# Mutating a minibinder against an N-acetyltransferase domain-containing protein

Our target, an N-acetyltransferase domain-containing protein: MEIIELRPDHWEDVRTIYLHGIATKQATFQTDAPSWEDWDKGHLSELRYVALIDGVVAGWAVLSPVSSRCVYAGVTEVSVYIHESYRSKGVGKVLLQKLITESEANNIWTLQSGIFPENVASIALHEKLGFRTIGYREKVGKMDGIWRDTVLMERRSKITGQD

Our starting binder, 63 residues long: QPKPLLEGETPEFFAAIEELERLLEEGRFEEARQYAIDNGIPLDERALNKVIAHYQRKYAENQ

Predicted structure:
């Protein structure tokens, strides 16, 4: 398994994986994939990764800002998506660990993740990698006519943002 | 003695998660809690309580 920088020429593969995640209704509030332009604008321009298995994009991982206020510049939300055919191969663990490592190297001191309570596998993976549940958001968003809850999880770096 | 925590993203991990979800969807909440503990699913008590509470509300709405 190889982890490389996500580049614009990966978009078709990234979009396909994203659409499959959207279709589960257990990964995101999104109901359709955005354009490259909208997706690119919504995520940090750095710290974007794809996982390759035998040259195939098996998953991707990116960060997005949680606030435009500069005091929160080091606080981001995690997005990790795994190709359905590559479940149970450790792709999610490797990608999430890559984001943790690189965030600490780039003055991103807090990672957050909002996870549907139905997505128990994602909650458990985040806990395994040092995230803790900090809150529960009742009916915080409406998707396909249904109000959805989220579990809010957070990891504070012990390496960066200490001074 | 409790079982060690499961490794993430193994076949055993996903099988345990699927069984936990089945118990939750069937409204077997006490069994679900004990299953998670006995099988080392890496959910702390706070997270597990929130997941169970969500399914309890969902189950009651679907009567």
């Amino acid at each position: 398994m190889e982890i490389i920088e996500l580049r614009p020429d990966h978009w078709e593969d990234v979009r396909t994986i994203y659409l499959h995640g959207i279709a589960t209704k257990q990964a995101t509030f999104q109901t359709d994939a955005p354009s490259w332009e909208d997706w690119d604008k919504g995520h940090l321009s750095e710290l974007r990764y794809v996982a390759l298995i035998d040259g195939v994009v098996a998953g991707w991982a990116v960060l997005s800002p949680v606030s435009s206020r500069c005091v929160y510049a080091g606080v981001t939300e995690v997005s990790v998506y795994i190709h359905e055919s590559y479940r149970s191969k450790g792709v999610g663990k490797v990608l999430l660990q890559k984001l943790i490592t690189e965030s600490e190297a780039n003055n991103i001191w807090t990672l957050q993740s909002g996870i549907f309570p139905e997505n128990v596998a994602s909650i458990a993976l985040h806990e395994k990698l040092g995230f803790r549940t900090i809150g529960y958001r009742e009916k915080v968003g409406k998707m396909d006519g249904i109000w959805r809850d989220t579990v809010l999880m957070e990891r504070r770096s012990k390496i960066t943002g200490q001074d | 003695q409790p079982k060690p925590l499961l490794e993430g993203e193994t076949p055993e991990f996903f099988a345990a998660i699927e069984e936990l979800e089945r118990l939750l969807e069937e409204g077997r909440f006490e069994e679900a809690r004990q299953y998670a503990i006995d099988n080392g699913i890496p959910l702390d008590e706070r997270a597990l309580n929130k997941v169970i509470a969500h399914y309890q509300r969902k189950y009651a709405e679907n009567q």

Let's walk across the site. At one end, binder Glu9 hydrogen-bonds to the target backbone from Gly90 to Lys93. In the middle, a target helix offers nonpolar Val120, Ala121, Ile123 and Ala124, followed by charged Glu127 and Lys128. At the other end, the binder's third helix meets target Glu118, Tyr136 and Asp149.

All the complexes here are modeled, and every binding outcome is a prediction rather than a measurement. Each mutant is made from the best design so far and compared with it.

## E7Q and H54N

Adding E7Q and H54N is predicted to weaken binding. Binder Glu7, in a loop, starts with a salt bridge to target Lys93, while His54, in the binder's third helix, hydrogen-bonds to target Glu118 and Tyr136. The mutant cannot be placed reliably, so we can only suspect the lost charge or asparagine's shorter reach.

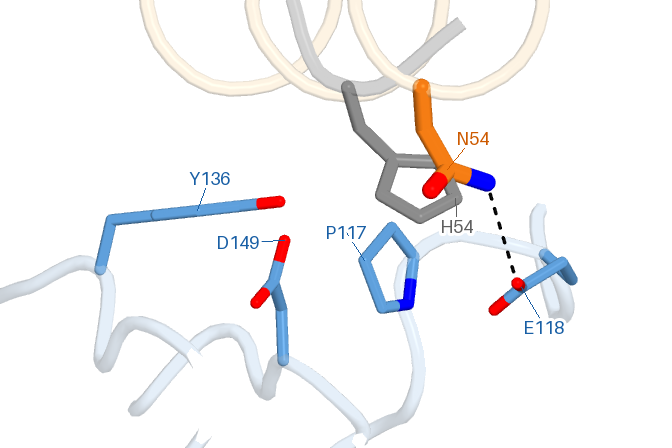
H54N, with the old side chain in gray, the new one in orange, and target Pro117, Glu118, Tyr136 and Asp149 in blue. The close-ups each come from a single predicted structure, whose polar contacts are dashed; the text counts only contacts that most of the models share.

## E9R and D44E

Next we evaluate E9R with D44E, which hurts predicted binding. Both are loop positions, and the mutant's placement is uncertain. Arginine cannot accept backbone hydrogen bonds as binder Glu9 can, and binder position 44, which starts beside target Glu127, remains negative. Either mutation could be responsible.

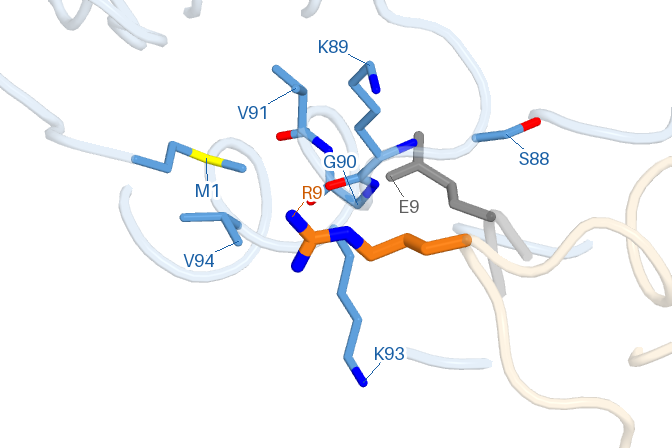
E9R, overlaid on the earlier design's pose, near target Ser88, Gly90, Val91 and Lys93.

## L20I

In the L20I mutant, predicted recognition is poorer. Binder Leu20, in the first helix, only grazes target Val120, and we have no dependable pose for isoleucine. The contacts don't explain this loss.

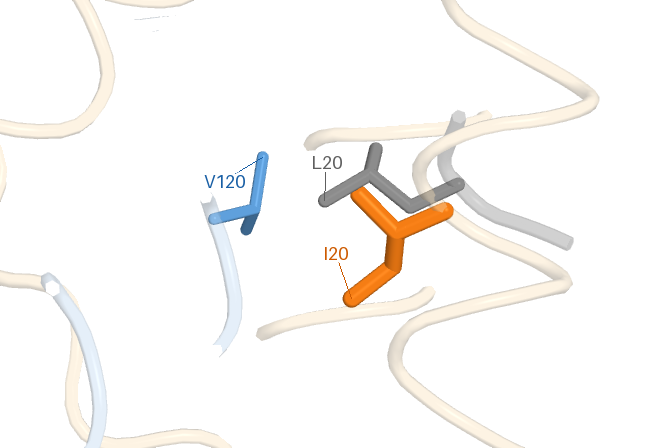
L20I beside target Val120.

## D44S and V51I

With D44S and V51I, affinity is expected to rise greatly. Binder Asp44 holds a negative charge close to target Glu127; serine removes it, keeps the backbone hydrogen bond and adds one from its side chain. In the binder's third helix, Ile51 rests against target Val120 and Ile123, which valine scarcely reaches. Less repulsion and fuller packing may both contribute, and we carry both mutations forward.

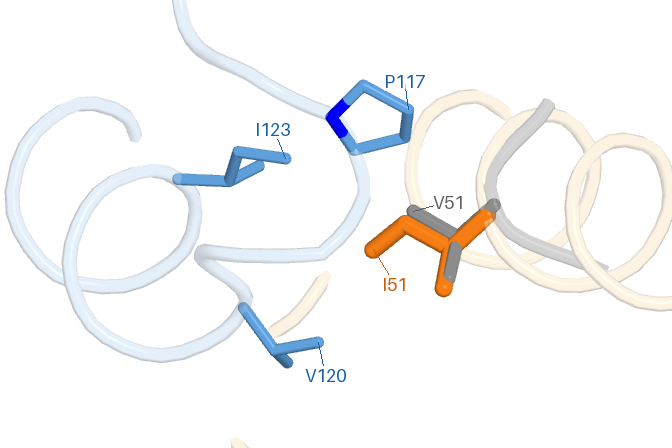
V51I with target Pro117, Val120 and Ile123.

## E7V and I17V

E7V with I17V yields a binder predicted to grip far less firmly. Binder Glu7 by now only brushes target Lys93 and Lys128, and valine settles against the latter. In the first helix, binder Val17 keeps isoleucine's contact with target Val120 and adds Ala121. These contacts give no clear reason for the drop.

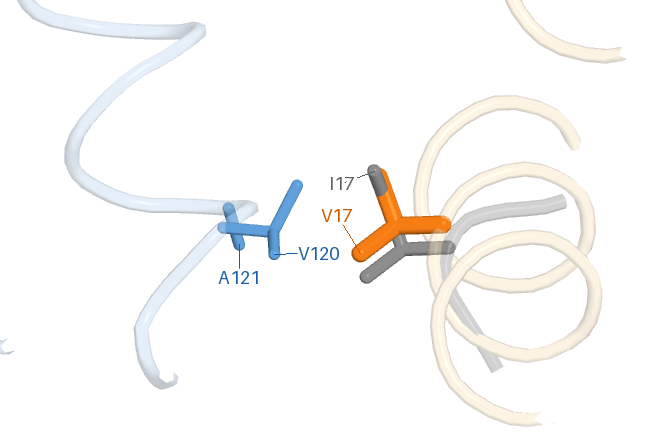
I17V with target Val120 and Ala121.

## S44E and Y55F

Adding S44E and Y55F should make modeled binding much weaker. Binder Glu44 gives up serine's side-chain hydrogen bond and returns a negative charge to target Glu127's neighborhood. Phe55, in the binder's third helix, leans on target Glu118 as tyrosine does. Repulsion is the likelier cause, though it isn't isolated.

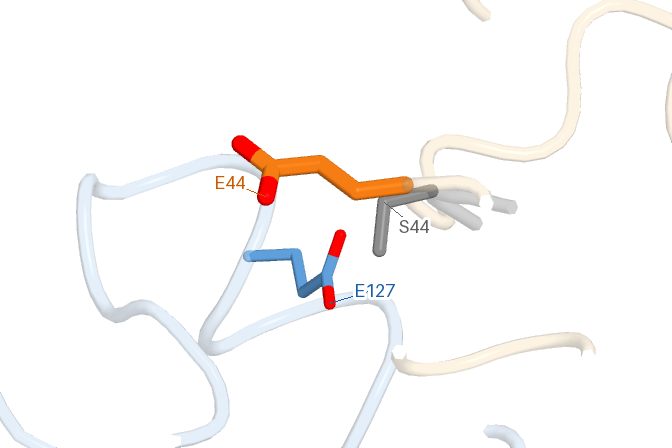
S44E beside target Glu127.

## L43Y and H54S

We evaluate L43Y with H54S, and it hurts predicted binding badly. Binder loop residue Leu43 ordinarily sits against target Ile123 and Ala124, where tyrosine may be too bulky. Serine probably cannot reach binder His54's partners. Without a trustworthy pose, both ideas remain guesses.

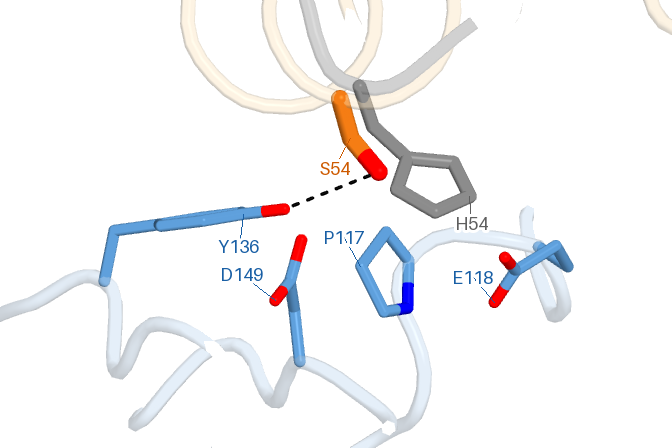
H54S with target Pro117, Glu118, Tyr136 and Asp149.

## Y55D

In the Y55D mutant, computed recognition is poorer than in the best design so far. Binder Tyr55 lies against target Glu118, whereas aspartate finds no lasting contact. Losing the ring plausibly costs packing, and an acid is an unpromising neighbor for glutamate.

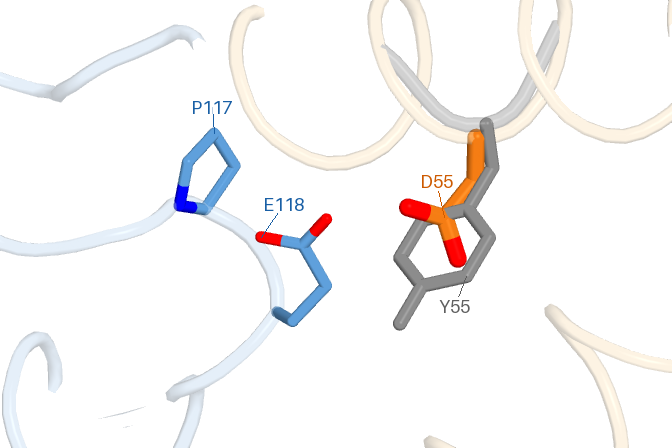
Y55D with target Pro117 and Glu118.

## F14S

With F14S, affinity is expected to fall sharply. Phe14, in the binder's first helix, spans target Arg87, Ser88 and Ala121. Serine offers just a hydrogen bond to target Ser88, the binder shifts, and its Glu9 loses hold of target Gly92. The ring seems to brace this end of the interface.

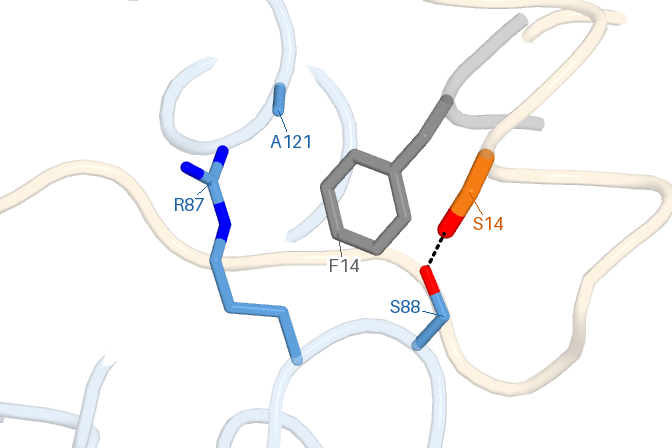
F14S with target Arg87, Ser88 and Ala121.

## F14L and S44D

F14L with S44D yields a much looser predicted grip. Binder Leu14 touches target Ser88 but misses Arg87 and Ala121, and again the pose moves. Binder Asp44 brings back the like charge beside target Glu127. Being nonpolar may not suffice at position 14, but we can't separate the two effects.

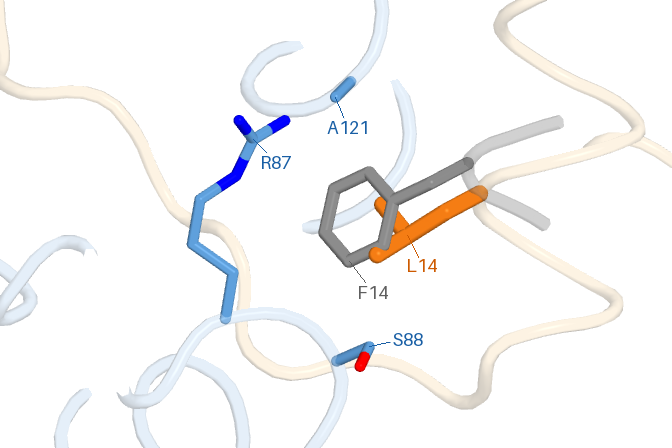
F14L with target Arg87, Ser88 and Ala121.

## K50R

Adding K50R is predicted to make binding far weaker. At this position in the binder's third helix, lysine and arginine both lie against target Tyr136, and both are positive. The contacts leave the result unexplained, so be wary of calling any swap conservative.

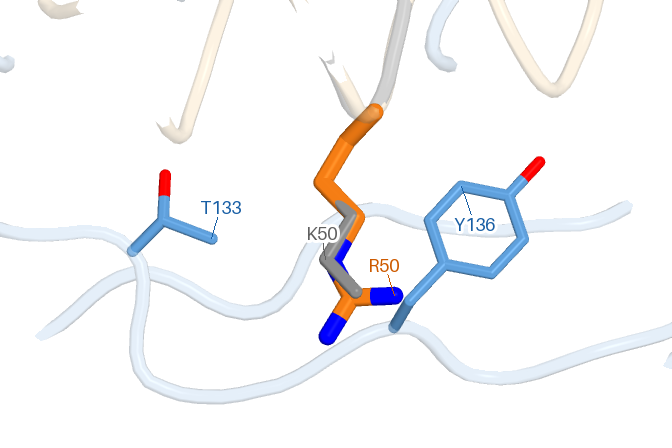
K50R with target Thr133 and Tyr136.

## L6H and I51L

When we evaluate L6H with I51L, computed binding suffers greatly. Binder Leu6, in a loop, only skims target Lys128, while binder Ile51 fits against target Val120 and Ile123. Leucine's different branching might spoil that fit, but no reliable pose emerges, and the histidine could matter too.

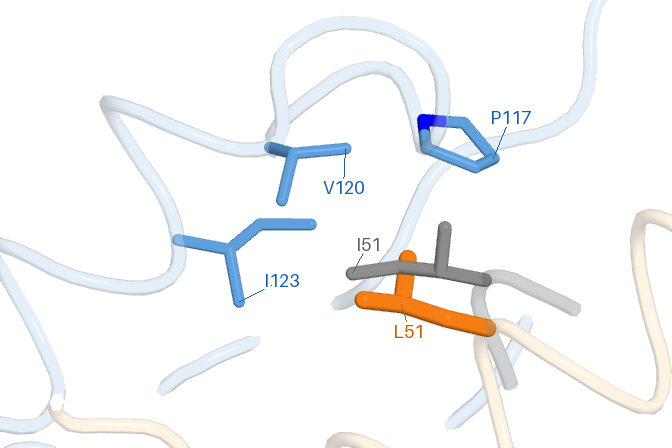
I51L with target Pro117, Val120 and Ile123.

## A47N and H54W

In the mutant with A47N and H54W, predicted recognition is far poorer. Asn47, in the binder's third helix, hydrogen-bonds to target Glu127 and Thr133, which alanine hardly meets. Binder Trp54 still covers target Pro117 and Glu118 but lacks histidine's hydrogen bonds to Glu118 and Tyr136. That loss may outweigh the gains.

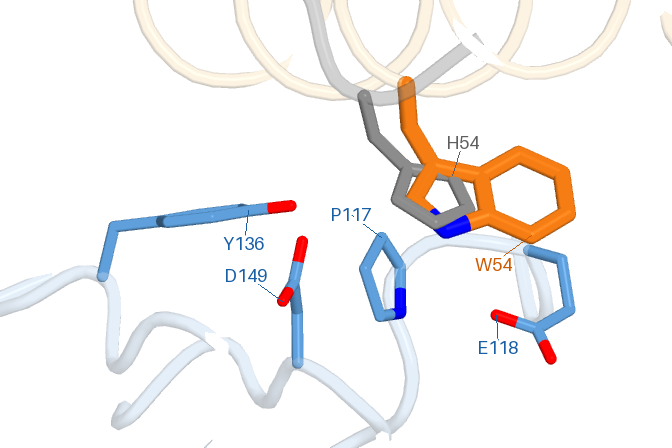
H54W with target Pro117, Glu118, Tyr136 and Asp149.

## G8P

With G8P, affinity is expected to increase. Binder Gly8, in a loop, makes only glancing contact with target Lys128; proline nestles against both Leu125 and Lys128. The added nonpolar surface probably helps, and a stiffer loop might too. This becomes the best design so far.

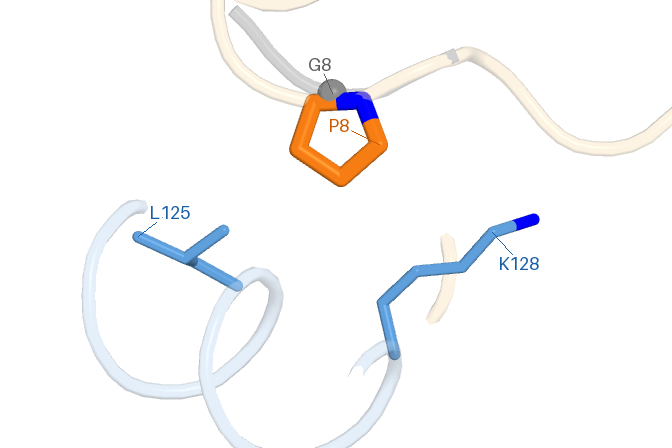
G8P with target Leu125 and Lys128.

## E9D and F13E

E9D with F13E yields a binder expected to hold on far less firmly. Binder Asp9 loses glutamate's hydrogen bonds to the target backbone at Gly92 and Lys93, forming salt bridges with Lys93 and Lys128 instead. In the first helix, binder Glu13 also pairs with target Lys128, abandoning phenylalanine's seat on Ala121 and Ala124. The pose shifts, and the new charge pairs apparently can't compensate.

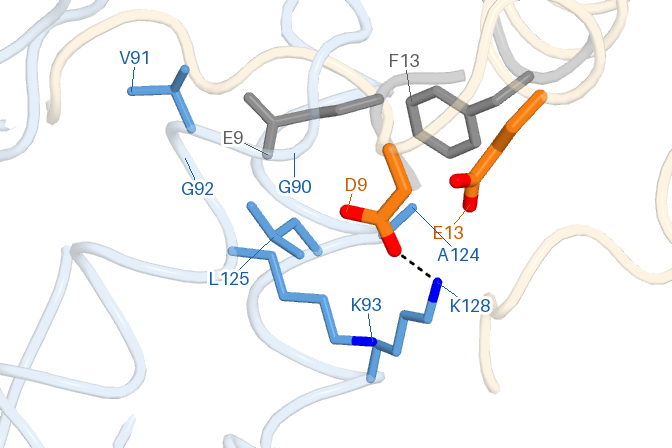
E9D and F13E with target Gly90, Gly92, Lys93, Ala124 and Lys128.

## E9G and F13L

Adding E9G and F13L should leave predicted binding much weaker. Glycine has no side chain to reach the target backbone, and leucine may cover the target's alanines less well than a flat ring. The modeled complex is too uncertain to confirm either explanation.

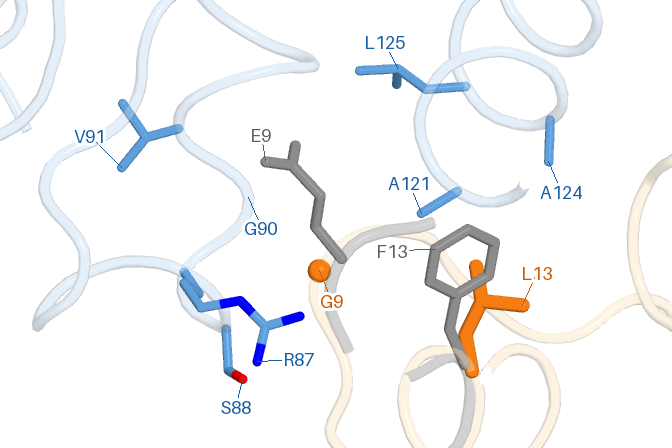
E9G and F13L, overlaid on the earlier design's pose, near target Gly90, Val91, Ala121 and Ala124.

## P8V and E21I

We evaluate P8V with E21I, and it helps predicted binding. Binder Val8 keeps proline's contacts with target Leu125 and Lys128, suggesting that the ring itself isn't essential. In the first helix, binder Ile21 presses on target Val120, where glutamate only brushes Val120 and Glu118. That nonpolar match may explain the gain, though neither mutation is tested alone. We keep both.

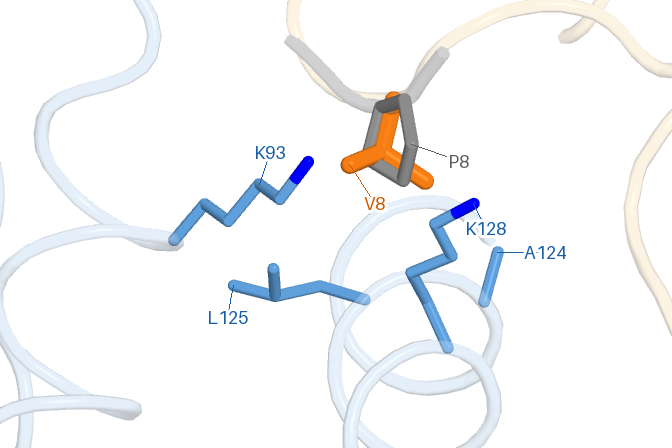
P8V with target Lys93, Ala124, Leu125 and Lys128.

## G8V, E21I, D44S and V51I together

The best design overall carries these four changes from the start. It is predicted to bind far better, and its interface is modeled with confidence.

Here is its sequence: QPKPLLEVETPEFFAAIEELIRLLEEGRFEEARQYAIDNGIPLSERALNKIIAHYQRKYAENQ

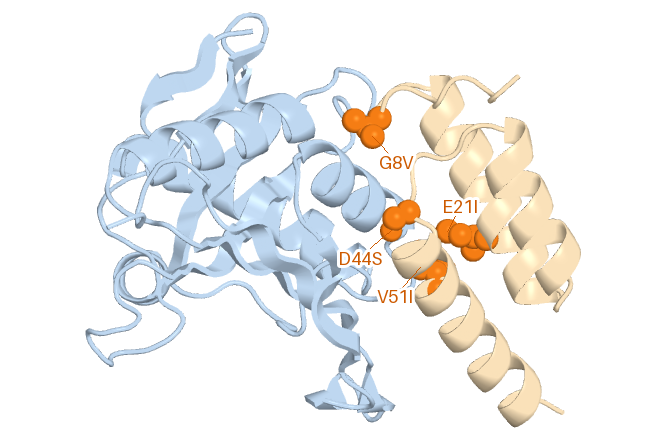
The final complex, with the target in pale blue, the binder in pale orange and the side chains that differ from the start as orange spheres.

So what does this target want? Along its central helix, the predictions favor nonpolar side chains: binder Ile17, Ile21 and Ile51 around target Val120, binder Phe13 and Leu43 around target Ala124, and valine or proline at binder position 8 against target Leu125. They also favor a ring at binder Phe14, reaching from target Arg87 to Ala121, and tyrosine over aspartate at binder position 55.

Around that center, they favor well-placed polar groups: binder Glu9 for the target backbone at Gly92 and Lys93, a small neutral Ser44 on the binder for target Glu127, and binder His54 for target Glu118 and Tyr136. At binder position 50, they prefer lysine to arginine.

The predictions argue against shrinking the binder's Phe14 and, on the evidence of paired mutations, against replacing its Glu9 or His54 or putting an acid beside target Glu127.